# Antibody Fv variants against a CPXCG motif-containing cysteine-rich protein

The target is a CPXCG motif-containing cysteine-rich protein: MSEPERFVDIACPYCGEWITLALDLTGGDQHYIEDCQVCCKPISVGVQWDEQGEAQVRARGQNDA

The starting Fv, numbered sequentially along its heavy (H:) and light (L:) chains: VH: QVELVQSGAEVKKPGESLKISCKGSGYTFTEYIIGWVRQAPGKGLEWMGEIDVFDSKTEYSPSFQGQVTISADKSISTAYLQWSSLKASDTAMYYCARLGPIGGSGSYWGQGTLVTVSS VL: DIALTQPASVSGSPGQSITISCTGTSSDVGMYVYVSWYQQHPGKAPKLMIHENSRRKTGVSNRFSGSKSGNTASLTISGLQAEDEADYYCSSRVRRRNYIVFGGGTKLTVL

In silico complex, binder last:
């Protein structure tokens, strides 16, 4: 069976607590806002897929350049 | 095409310092994590640690914390593994690998740097 | 040190199928943990075969398949060929930890 979702753990850029993101494997490159489940601040999440189908996931706060 | 090219083999004595390199090309170096893996002669693979090149954040295996330093120079697309004082037990093959965030999969590996530390 | 448990060796004849197991805890093989499998021929760097439990890397033969059930991941090689003789390692990033673990490795011999 195919698994359209992947789950990754990241540390919140504001509070440092671990959060779990659900990635949509069918969506390609993505950029969205997800509120931290612990501190409630808005996390900018970027997902970029390479040609081998591997994702890179970044979680950033408003302070990140 | 993605390529990781490591510095050449080293023969050292105990107590000497060493810095080996891993140069990435064919992709945006700053968007990926570079991991370092040790393989002692005749032994298995051991993850030593990694650097997220984007923000220079490092993580180390508990077994290697304080034993080595991992760093990167974004301007020349190069990651480094460094010892301040080598021990004979550091004799091993050292690989760098580009890691994905899902499971830390190593899709591309350097050719390896053999480090021999003997009196 | 946390390590994934693999058999030290497995063997099979050409044309047969073999399976290599990789067992850990829920934190290093369980739910939401993604396992990778590497092949390593003598003197060569490891080569990624399977990632994300069952996803074959581009260019890898469909004779290689991965699966996971409970806290055990499995690599299955069907239609065994002489070139499959190598060392095989499983690996994962431990759930909610900042590090990766490898299994101890399995030597596959093709008889």
């Amino acid at each position: 069976m195919s698994e359209p979702e992947r789950f990754v753990d990241i540390a919140c850029p504001y509070c440092g607590e671990w959060i779990t993101l659900a990635l949509d494997l069918t969506g390609g490159d993505q950029h969205y806002i997800e509120d931290c489940q612990v501190c409630c601040k808005p996390i900018s999440v970027g997902v970029q897929w390479d040609e081998q189908g591997e994702a890179q996931v970044r979680a950033r706060g408003q302070n990140d350049a | 095409q993605v390529e990781l090219v490591q510095s050449g083999a080293e023969v050292k004595k105990p107590g000497e310092s060493l810095k080996i390199s891993c140069k990435g090309s064919g992709y945006t170096f700053t968007e990926y994590i570079i991991g370092w893996v040790r393989q002692a002669p005749g032994k298995g693979l051991e993850w030593m640690g990694e650097i997220d090149v984007f923000d220079s954040k490092t993580e180390y295996s508990p077994s290697f914390q304080g034993q080595v330093t991992i760093s990167a120079d974004k301007s020349i697309s190069t990651a480094y593994l460094q010892w301040s004082s080598l021990k004979a037990s550091d004799t091993a093959m050292y690989y760098c690998a580009r890691l994905g965030p899902i499971g830390g999969s190593g899709s591309y590996w350097g050719q390896g740097t053999l480090v021999t530390v003997s009196s | 040190d946390i390590a994934l448990t693999q058999p030290a060796s497995v063997s099979g004849s050409p044309g047969q199928s073999i399976t290599i197991s990789c067992t850990g805890t829920s934190s290093d093989v369980g739910m939401y943990v993604y396992v990778s499998w590497y092949q390593q021929h003598p003197g060569k760097a490891p080569k990624l075969m399977i990632h994300e439990n069952s996803r074959r890397k581009t260019g890898v033969s469909n004779r290689f398949s991965g699966s996971k059930s409970g806290n055990t991941a499995s690599l299955t090689i069907s239609g065994l060929q002489a070139e499959d003789e190598a060392d095989y390692y499983c690996s994962s990033r431990v759930r909610r930890r900042n590090y990766i673990v490898f299994g101890g490795g399995t030597k596959l011999t093709v008889l």

Every structure and effect described here comes from computational prediction, and none is measured.

## 1. H:I102W

H:I102W, in CDR-H3, ranks lower than the starting design. H:Ile102 rests against target Arg6 and Val8, and with tryptophan there the complex cannot be modelled reliably. The indole may be too bulky for a spot that suits a compact aliphatic side chain.

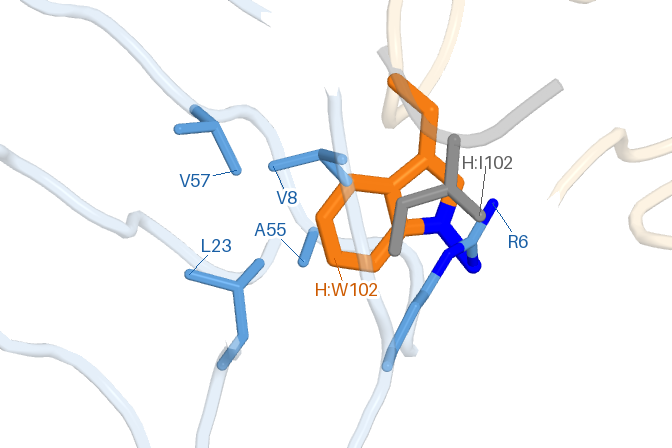
H:I102W near target Arg6, Val8 and Val57, with the old side chain gray, the new one orange and target residues blue. Dashes in these pictures mark polar contacts in a single prediction; the text counts only contacts that most of the models share.

## 2. H:R98Y

Predicted affinity falls with H:R98Y. This CDR-H3 arginine forms a salt bridge with target Asp50, which a neutral tyrosine cannot reproduce. The mutant has no dependable binding mode, so the lost charge pair is a plausible but unconfirmed cause.

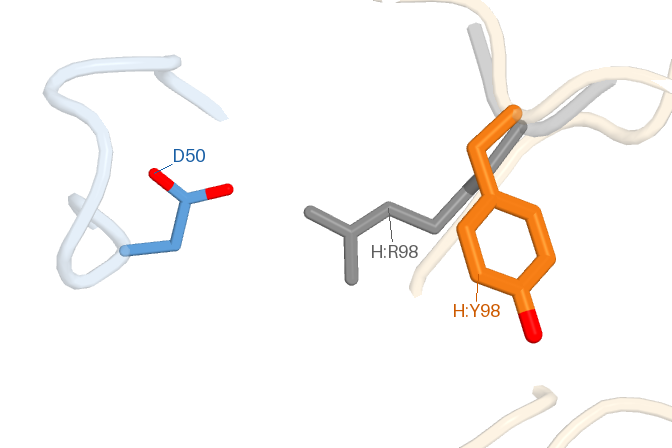
H:R98Y beside target Asp50.

## 3. L:R97Y

The CDR-L3 change L:R97Y is predicted to be damaging. L:Arg97 only grazes target Trp18, yet replacing it leaves the placement of the Fv uncertain. Its direct contacts do not explain the result.

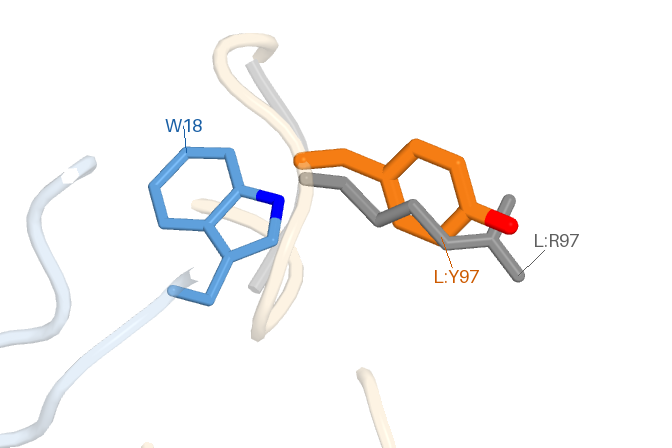
L:R97Y next to target Trp18.

## 4. L:R95K

L:R95K, also in CDR-L3, ranks worse than the parent sequence. L:Arg95 lies against target Asp9, forms a salt bridge with it and hydrogen-bonds to target Thr20. Lysine keeps the charge but yields no trustworthy complex, suggesting that the broad guanidinium group matters too.

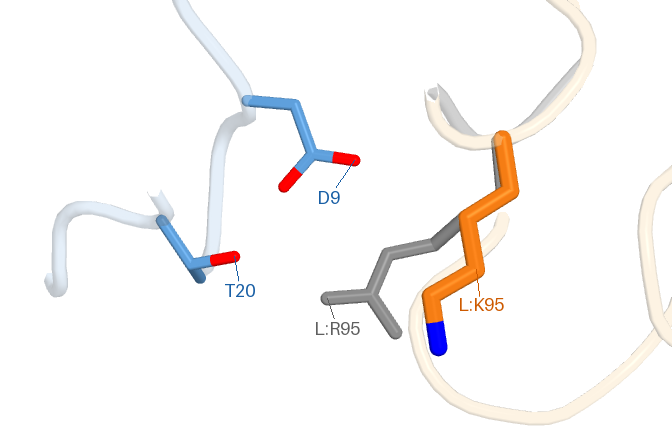
L:R95K with target Asp9 and Thr20.

## 5. H:Y108Q

H:Y108Q is predicted to be tolerated, ranking about level with the parent sequence, and is not kept. The CDR-H3 tyrosine hydrogen-bonds to target Gln52, which glutamine hardly reaches. H:Ser107 also loses its hydrogen bond to target Glu54, while H:Arg98 gains a salt bridge with target Glu51. These differences may roughly cancel.

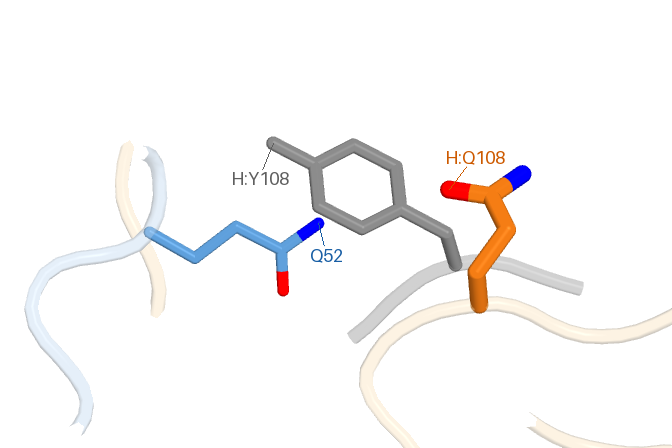
H:Y108Q alongside target Gln52.

## 6. H:G103Y

With H:G103Y, the Fv is predicted to bind far more tightly, and this mutant becomes the parent sequence. The CDR-H3 glycine has no lasting contact with the target. Tyrosine hydrogen-bonds to target Arg6 and packs against Arg6, Val8 and Glu54, probably filling unused space with a ring that suits a mixed polar and nonpolar surface.

Other contacts adjust as well. H:Arg98 adds a salt bridge with target Glu51, H:Ile102 reaches target Val57, and H:Pro101 trades target Ala55 for Arg58. The hydrogen bonds from H:Ser107 to target Glu54 and from L:Arg95 to target Thr20 disappear, apparently at a smaller cost.

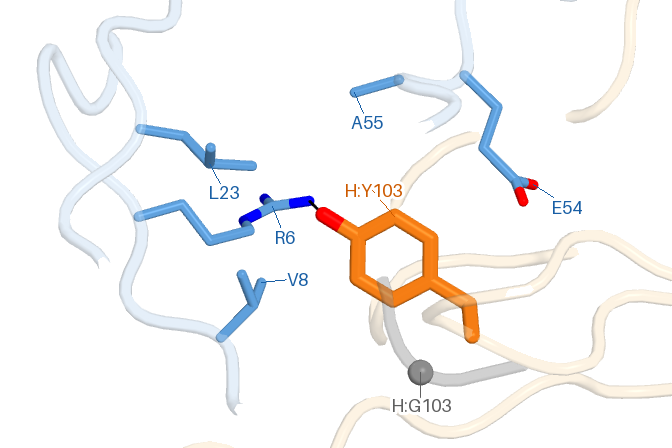
H:G103Y among target Arg6, Val8, Leu23, Glu54 and Ala55.

## 7. H:R98K

H:R98K ranks far lower than the new parent sequence. Arginine now forms salt bridges with target Asp50 and Glu51, whereas lysine scarcely meets either. H:Tyr103 also lets go of target Arg6, and gains elsewhere, including its hydrogen bond to the backbone of target Phe7, do not compensate. Taken with H:R98Y, this suggests the site needs arginine's reach as well as its charge.

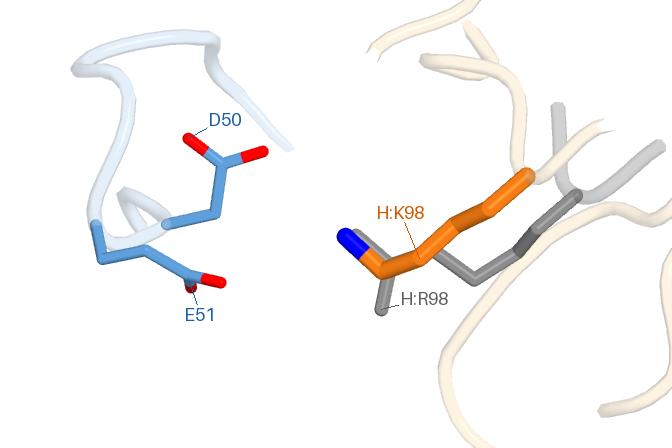
H:R98K near target Asp50 and Glu51.

## 8. L:R96P

Predicted affinity falls sharply with L:R96P. In CDR-L3, L:Arg96 packs against target Asp9 and Trp18, pairs with the charge of Asp9 and hydrogen-bonds to Thr20, while its backbone hydrogen-bonds to Trp18. The mutant gives no reliable complex. Proline removes the charged side chain and the backbone NH and constrains the loop, any of which could contribute.

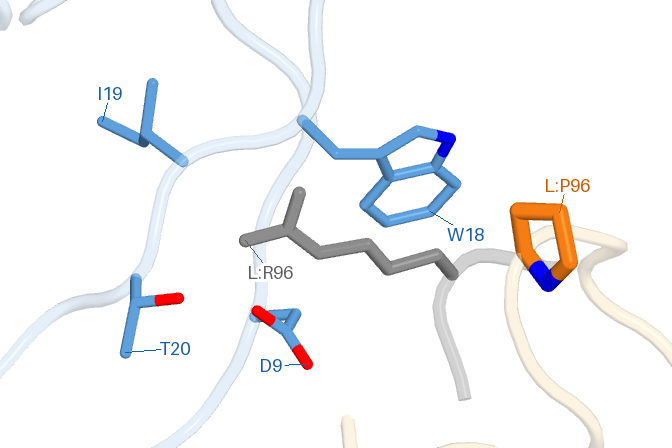
L:R96P laid onto the parent sequence's pose, with target Asp9, Trp18 and Thr20.

## 9. L:Y32V

The CDR-L1 mutant L:Y32V is predicted to bind much more weakly. Tyrosine sits against target Phe7 and Thr20, but the shorter valine holds no steady contact, and the Fv shifts on the target.

H:Arg98 loses target Asp50, H:Ile102 loses target Val8, and H:Tyr103 loses its hydrogen bond to target Arg6. New contacts include a salt bridge from H:Asp52 to target Arg60, but H:Asp55 ends up near the like charge of target Asp64. The ring seems to help position the whole Fv.

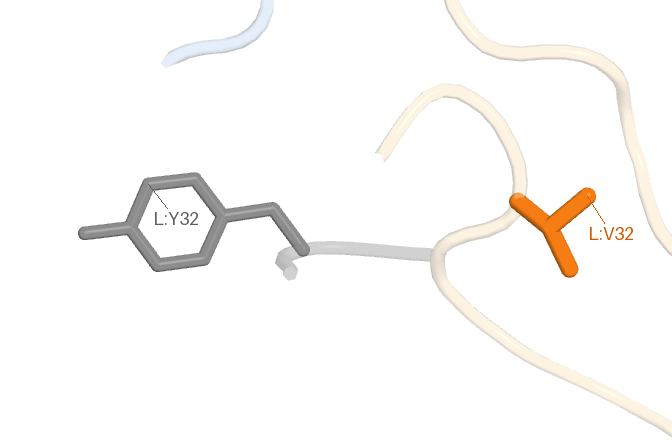
L:Y32V with the old binder laid onto the new pose and no target residue close enough to draw.

## 10. L:R96Y

L:R96Y ranks lower than the parent sequence. Tyrosine preserves the packing against target Asp9 and Trp18 and the backbone hydrogen bond to Trp18, but gives up the Asp9 salt bridge and the Thr20 hydrogen bond. Some packing around target Arg6 and Arg58 also goes. The penalty is milder than with proline, which suggests that packing and an ordinary backbone cover part of arginine's role.

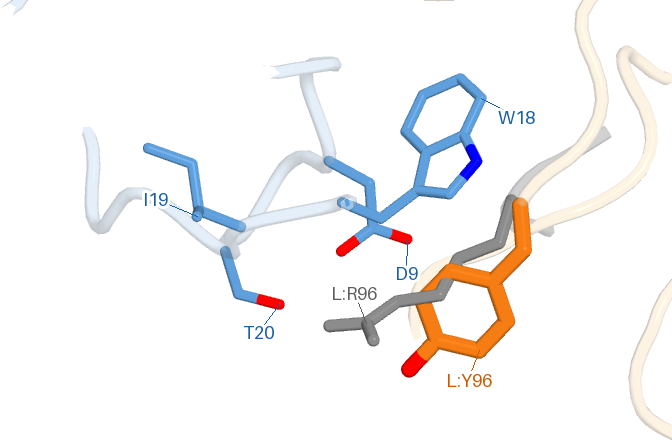
L:R96Y beside target Asp9, Trp18, Ile19 and Thr20.

## 11. H:D52W

In CDR-H2, H:D52W is predicted to be severely damaging. The aspartate forms a salt bridge with target Arg58, and the tryptophan mutant cannot be placed with confidence. Lost charge and added bulk are both possible causes, and this mutant cannot separate them.

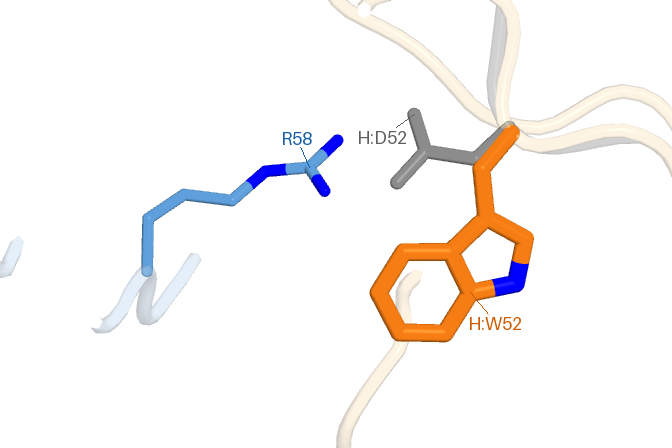
H:D52W laid onto the parent sequence's pose, near target Arg58.

## 12. H:G100Y

H:G100Y ranks worse than the parent sequence. This CDR-H3 glycine only brushes target Glu54 and Gln56, while tyrosine packs against target Asp50 and hydrogen-bonds to it. However, H:Arg98 loses its salt bridge to that aspartate, H:Tyr103 loses packing against target Arg6 and Glu54, and L:Arg55 comes close to the positive charge of Arg6. The new ring appears to displace better interactions than it supplies.

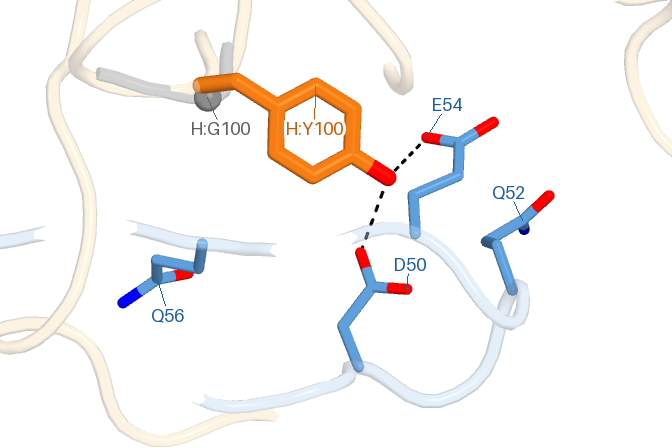
H:G100Y among target Asp50, Gln52, Glu54 and Gln56.

## 13. H:Y32S

A large fall in predicted affinity follows H:Y32S. The CDR-H1 tyrosine leans on target Gln56, and with serine no convincing binding mode emerges. Serine retains a hydroxyl but is much shorter, so the ring's surface and reach are probably what is missed.

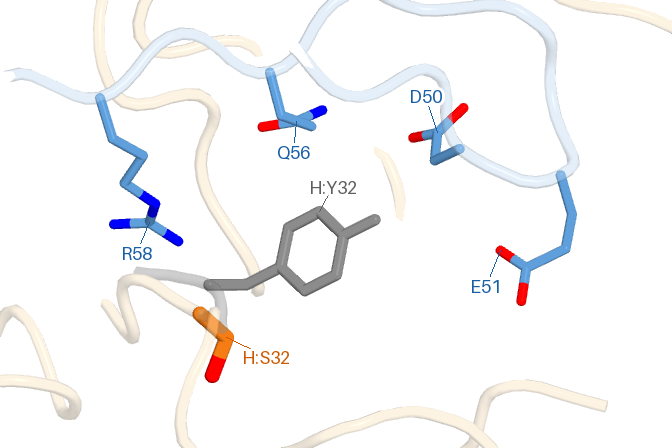
H:Y32S with target Asp50, Glu51, Gln56 and Arg58.

## 14. L:R97F

L:R97F ranks far worse than the parent sequence. As with tyrosine here, the modelled complex becomes unreliable even though the arginine only skims target Trp18. The contacts again offer no explanation, though an indirect effect on the shape or charge of CDR-L3 would fit both aromatic mutants.

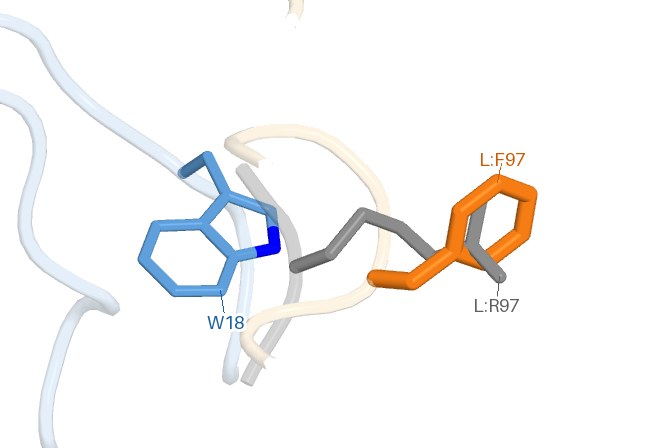
L:R97F laid onto the parent sequence's pose, next to target Trp18.

## 15. L:K57R

The CDR-L2 change L:K57R is predicted to be advantageous and joins H:G103Y in the parent sequence. Lysine packs against target Gln52, and arginine keeps that contact while adding a hydrogen bond to it. Since the charge is unchanged, the benefit plausibly comes from the longer side chain and its extra hydrogen-bond donors.

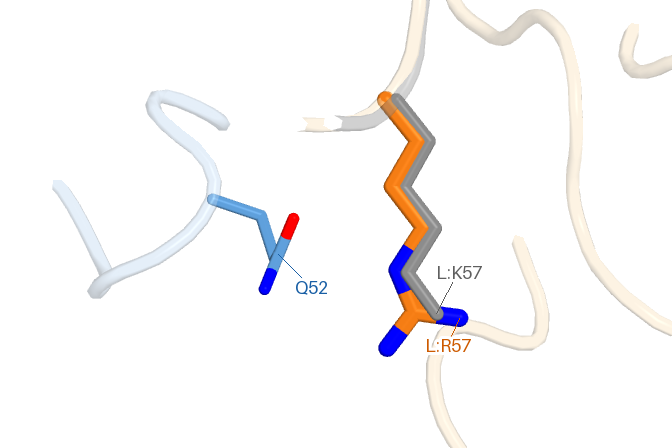
L:K57R beside target Gln52.

## 16. H:P101L

Predicted affinity rises with H:P101L, which is also carried forward. Proline at this CDR-H3 position rests on target Gln56 and Arg58. Leucine does the same and adds a backbone hydrogen bond to Gln56. Replacing proline frees a backbone NH and relaxes the loop, which may let it meet the target strand while retaining nonpolar packing.

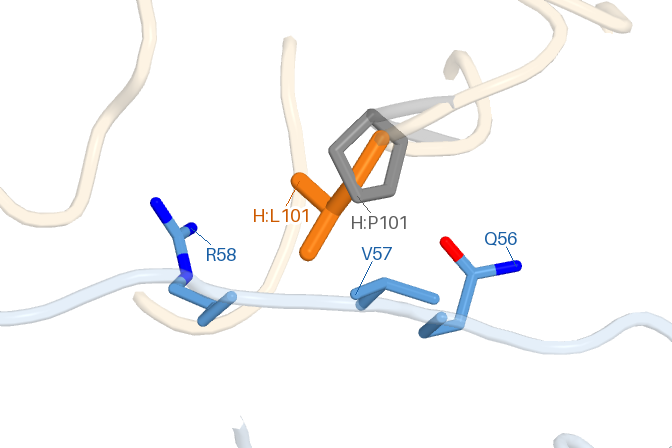
H:P101L along target Gln56, Val57 and Arg58.

## 17. H:L101E

H:L101E is predicted to bind far more weakly than the parent sequence. Glutamate keeps the backbone hydrogen bond to target Gln56 and the packing against Arg58, and even forms a salt bridge with Arg58. But it no longer packs against Gln56, H:Phe54 comes off Arg58, and L:Thr58 loses a hydrogen bond to target Gln52.

Both proline and leucine do better, so the site seems to prefer a nonpolar side chain. The salt bridge may not repay the lost contacts and the cost of stripping water from a carboxylate.

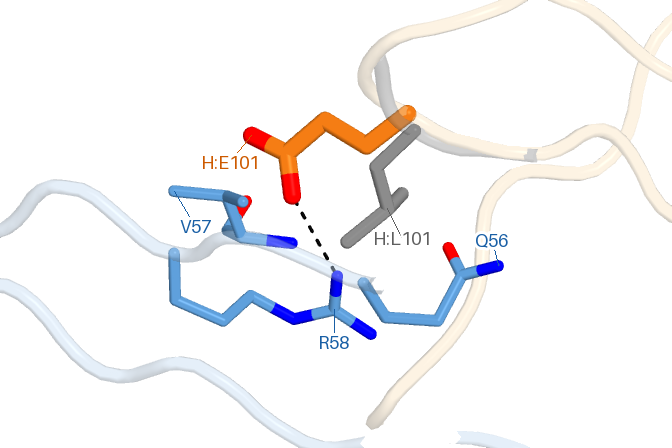
H:L101E along target Gln56, Val57 and Arg58.

## 18. L:Y32F

L:Y32F leaves predicted affinity about the same, and the parent sequence keeps its tyrosine. Either ring packs against target Phe7. Set beside the large loss with valine, this suggests that the aromatic ring does the work and the hydroxyl is dispensable.

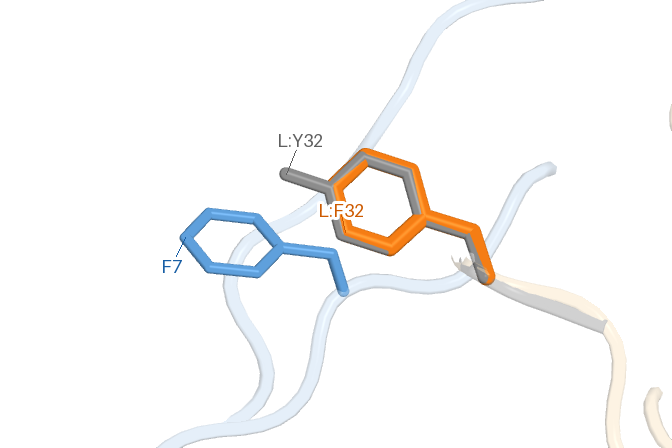
L:Y32F next to target Phe7.

## The final design and what the predictions favor

The best design carries H:P101L/H:G103Y/L:K57R and ranks far higher than the start: VH: QVELVQSGAEVKKPGESLKISCKGSGYTFTEYIIGWVRQAPGKGLEWMGEIDVFDSKTEYSPSFQGQVTISADKSISTAYLQWSSLKASDTAMYYCARLGLIYGSGSYWGQGTLVTVSS VL: DIALTQPASVSGSPGQSITISCTGTSSDVGMYVYVSWYQQHPGKAPKLMIHENSRRRTGVSNRFSGSKSGNTASLTISGLQAEDEADYYCSSRVRRRNYIVFGGGTKLTVL

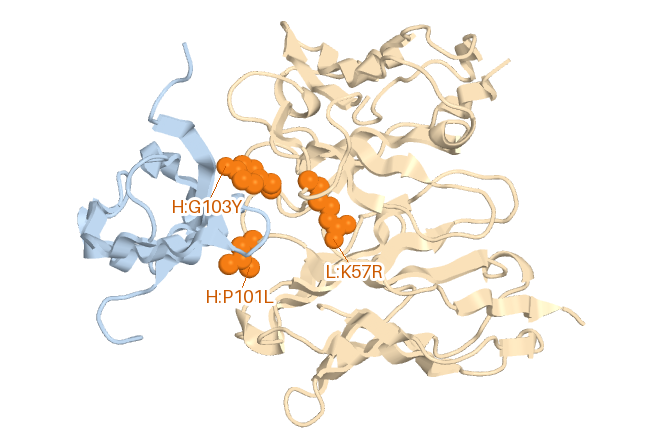
The final complex, with the target pale blue, the binder pale orange and the side chains that differ from the start as orange spheres.

The predictions favor a CDR-H3 that covers the target strands around Arg6, Val8 and Glu54 to Arg58. That means tyrosine at H:103, the largest single gain, a compact aliphatic residue at H:102, and a nonpolar residue with a free backbone NH at H:101. Arginine is also preferred over lysine at L:57, although in the final model it is neighboring L:Thr58 that hydrogen-bonds to target Gln52.

Around this center, the models favor matched charges: H:Arg98 with target Asp50 and Glu51, H:Asp52 with target Arg58, and L:Arg95 and L:Arg96 with target Asp9. They also favor aromatic rings, with tyrosine at H:32 against target Gln56 and either tyrosine or phenylalanine at L:32 against target Phe7. H:108 is more forgiving and accepts glutamine.

The predictions disfavor lysine at H:98 or L:95, proline at L:96, and tyrosine in place of H:Arg98 or L:Arg96. They also argue against small side chains at either position 32, glutamate at H:101, and bulky aromatics at H:52, H:100, H:102 or L:97. A new contact tends to help when it leaves the main existing ones in place.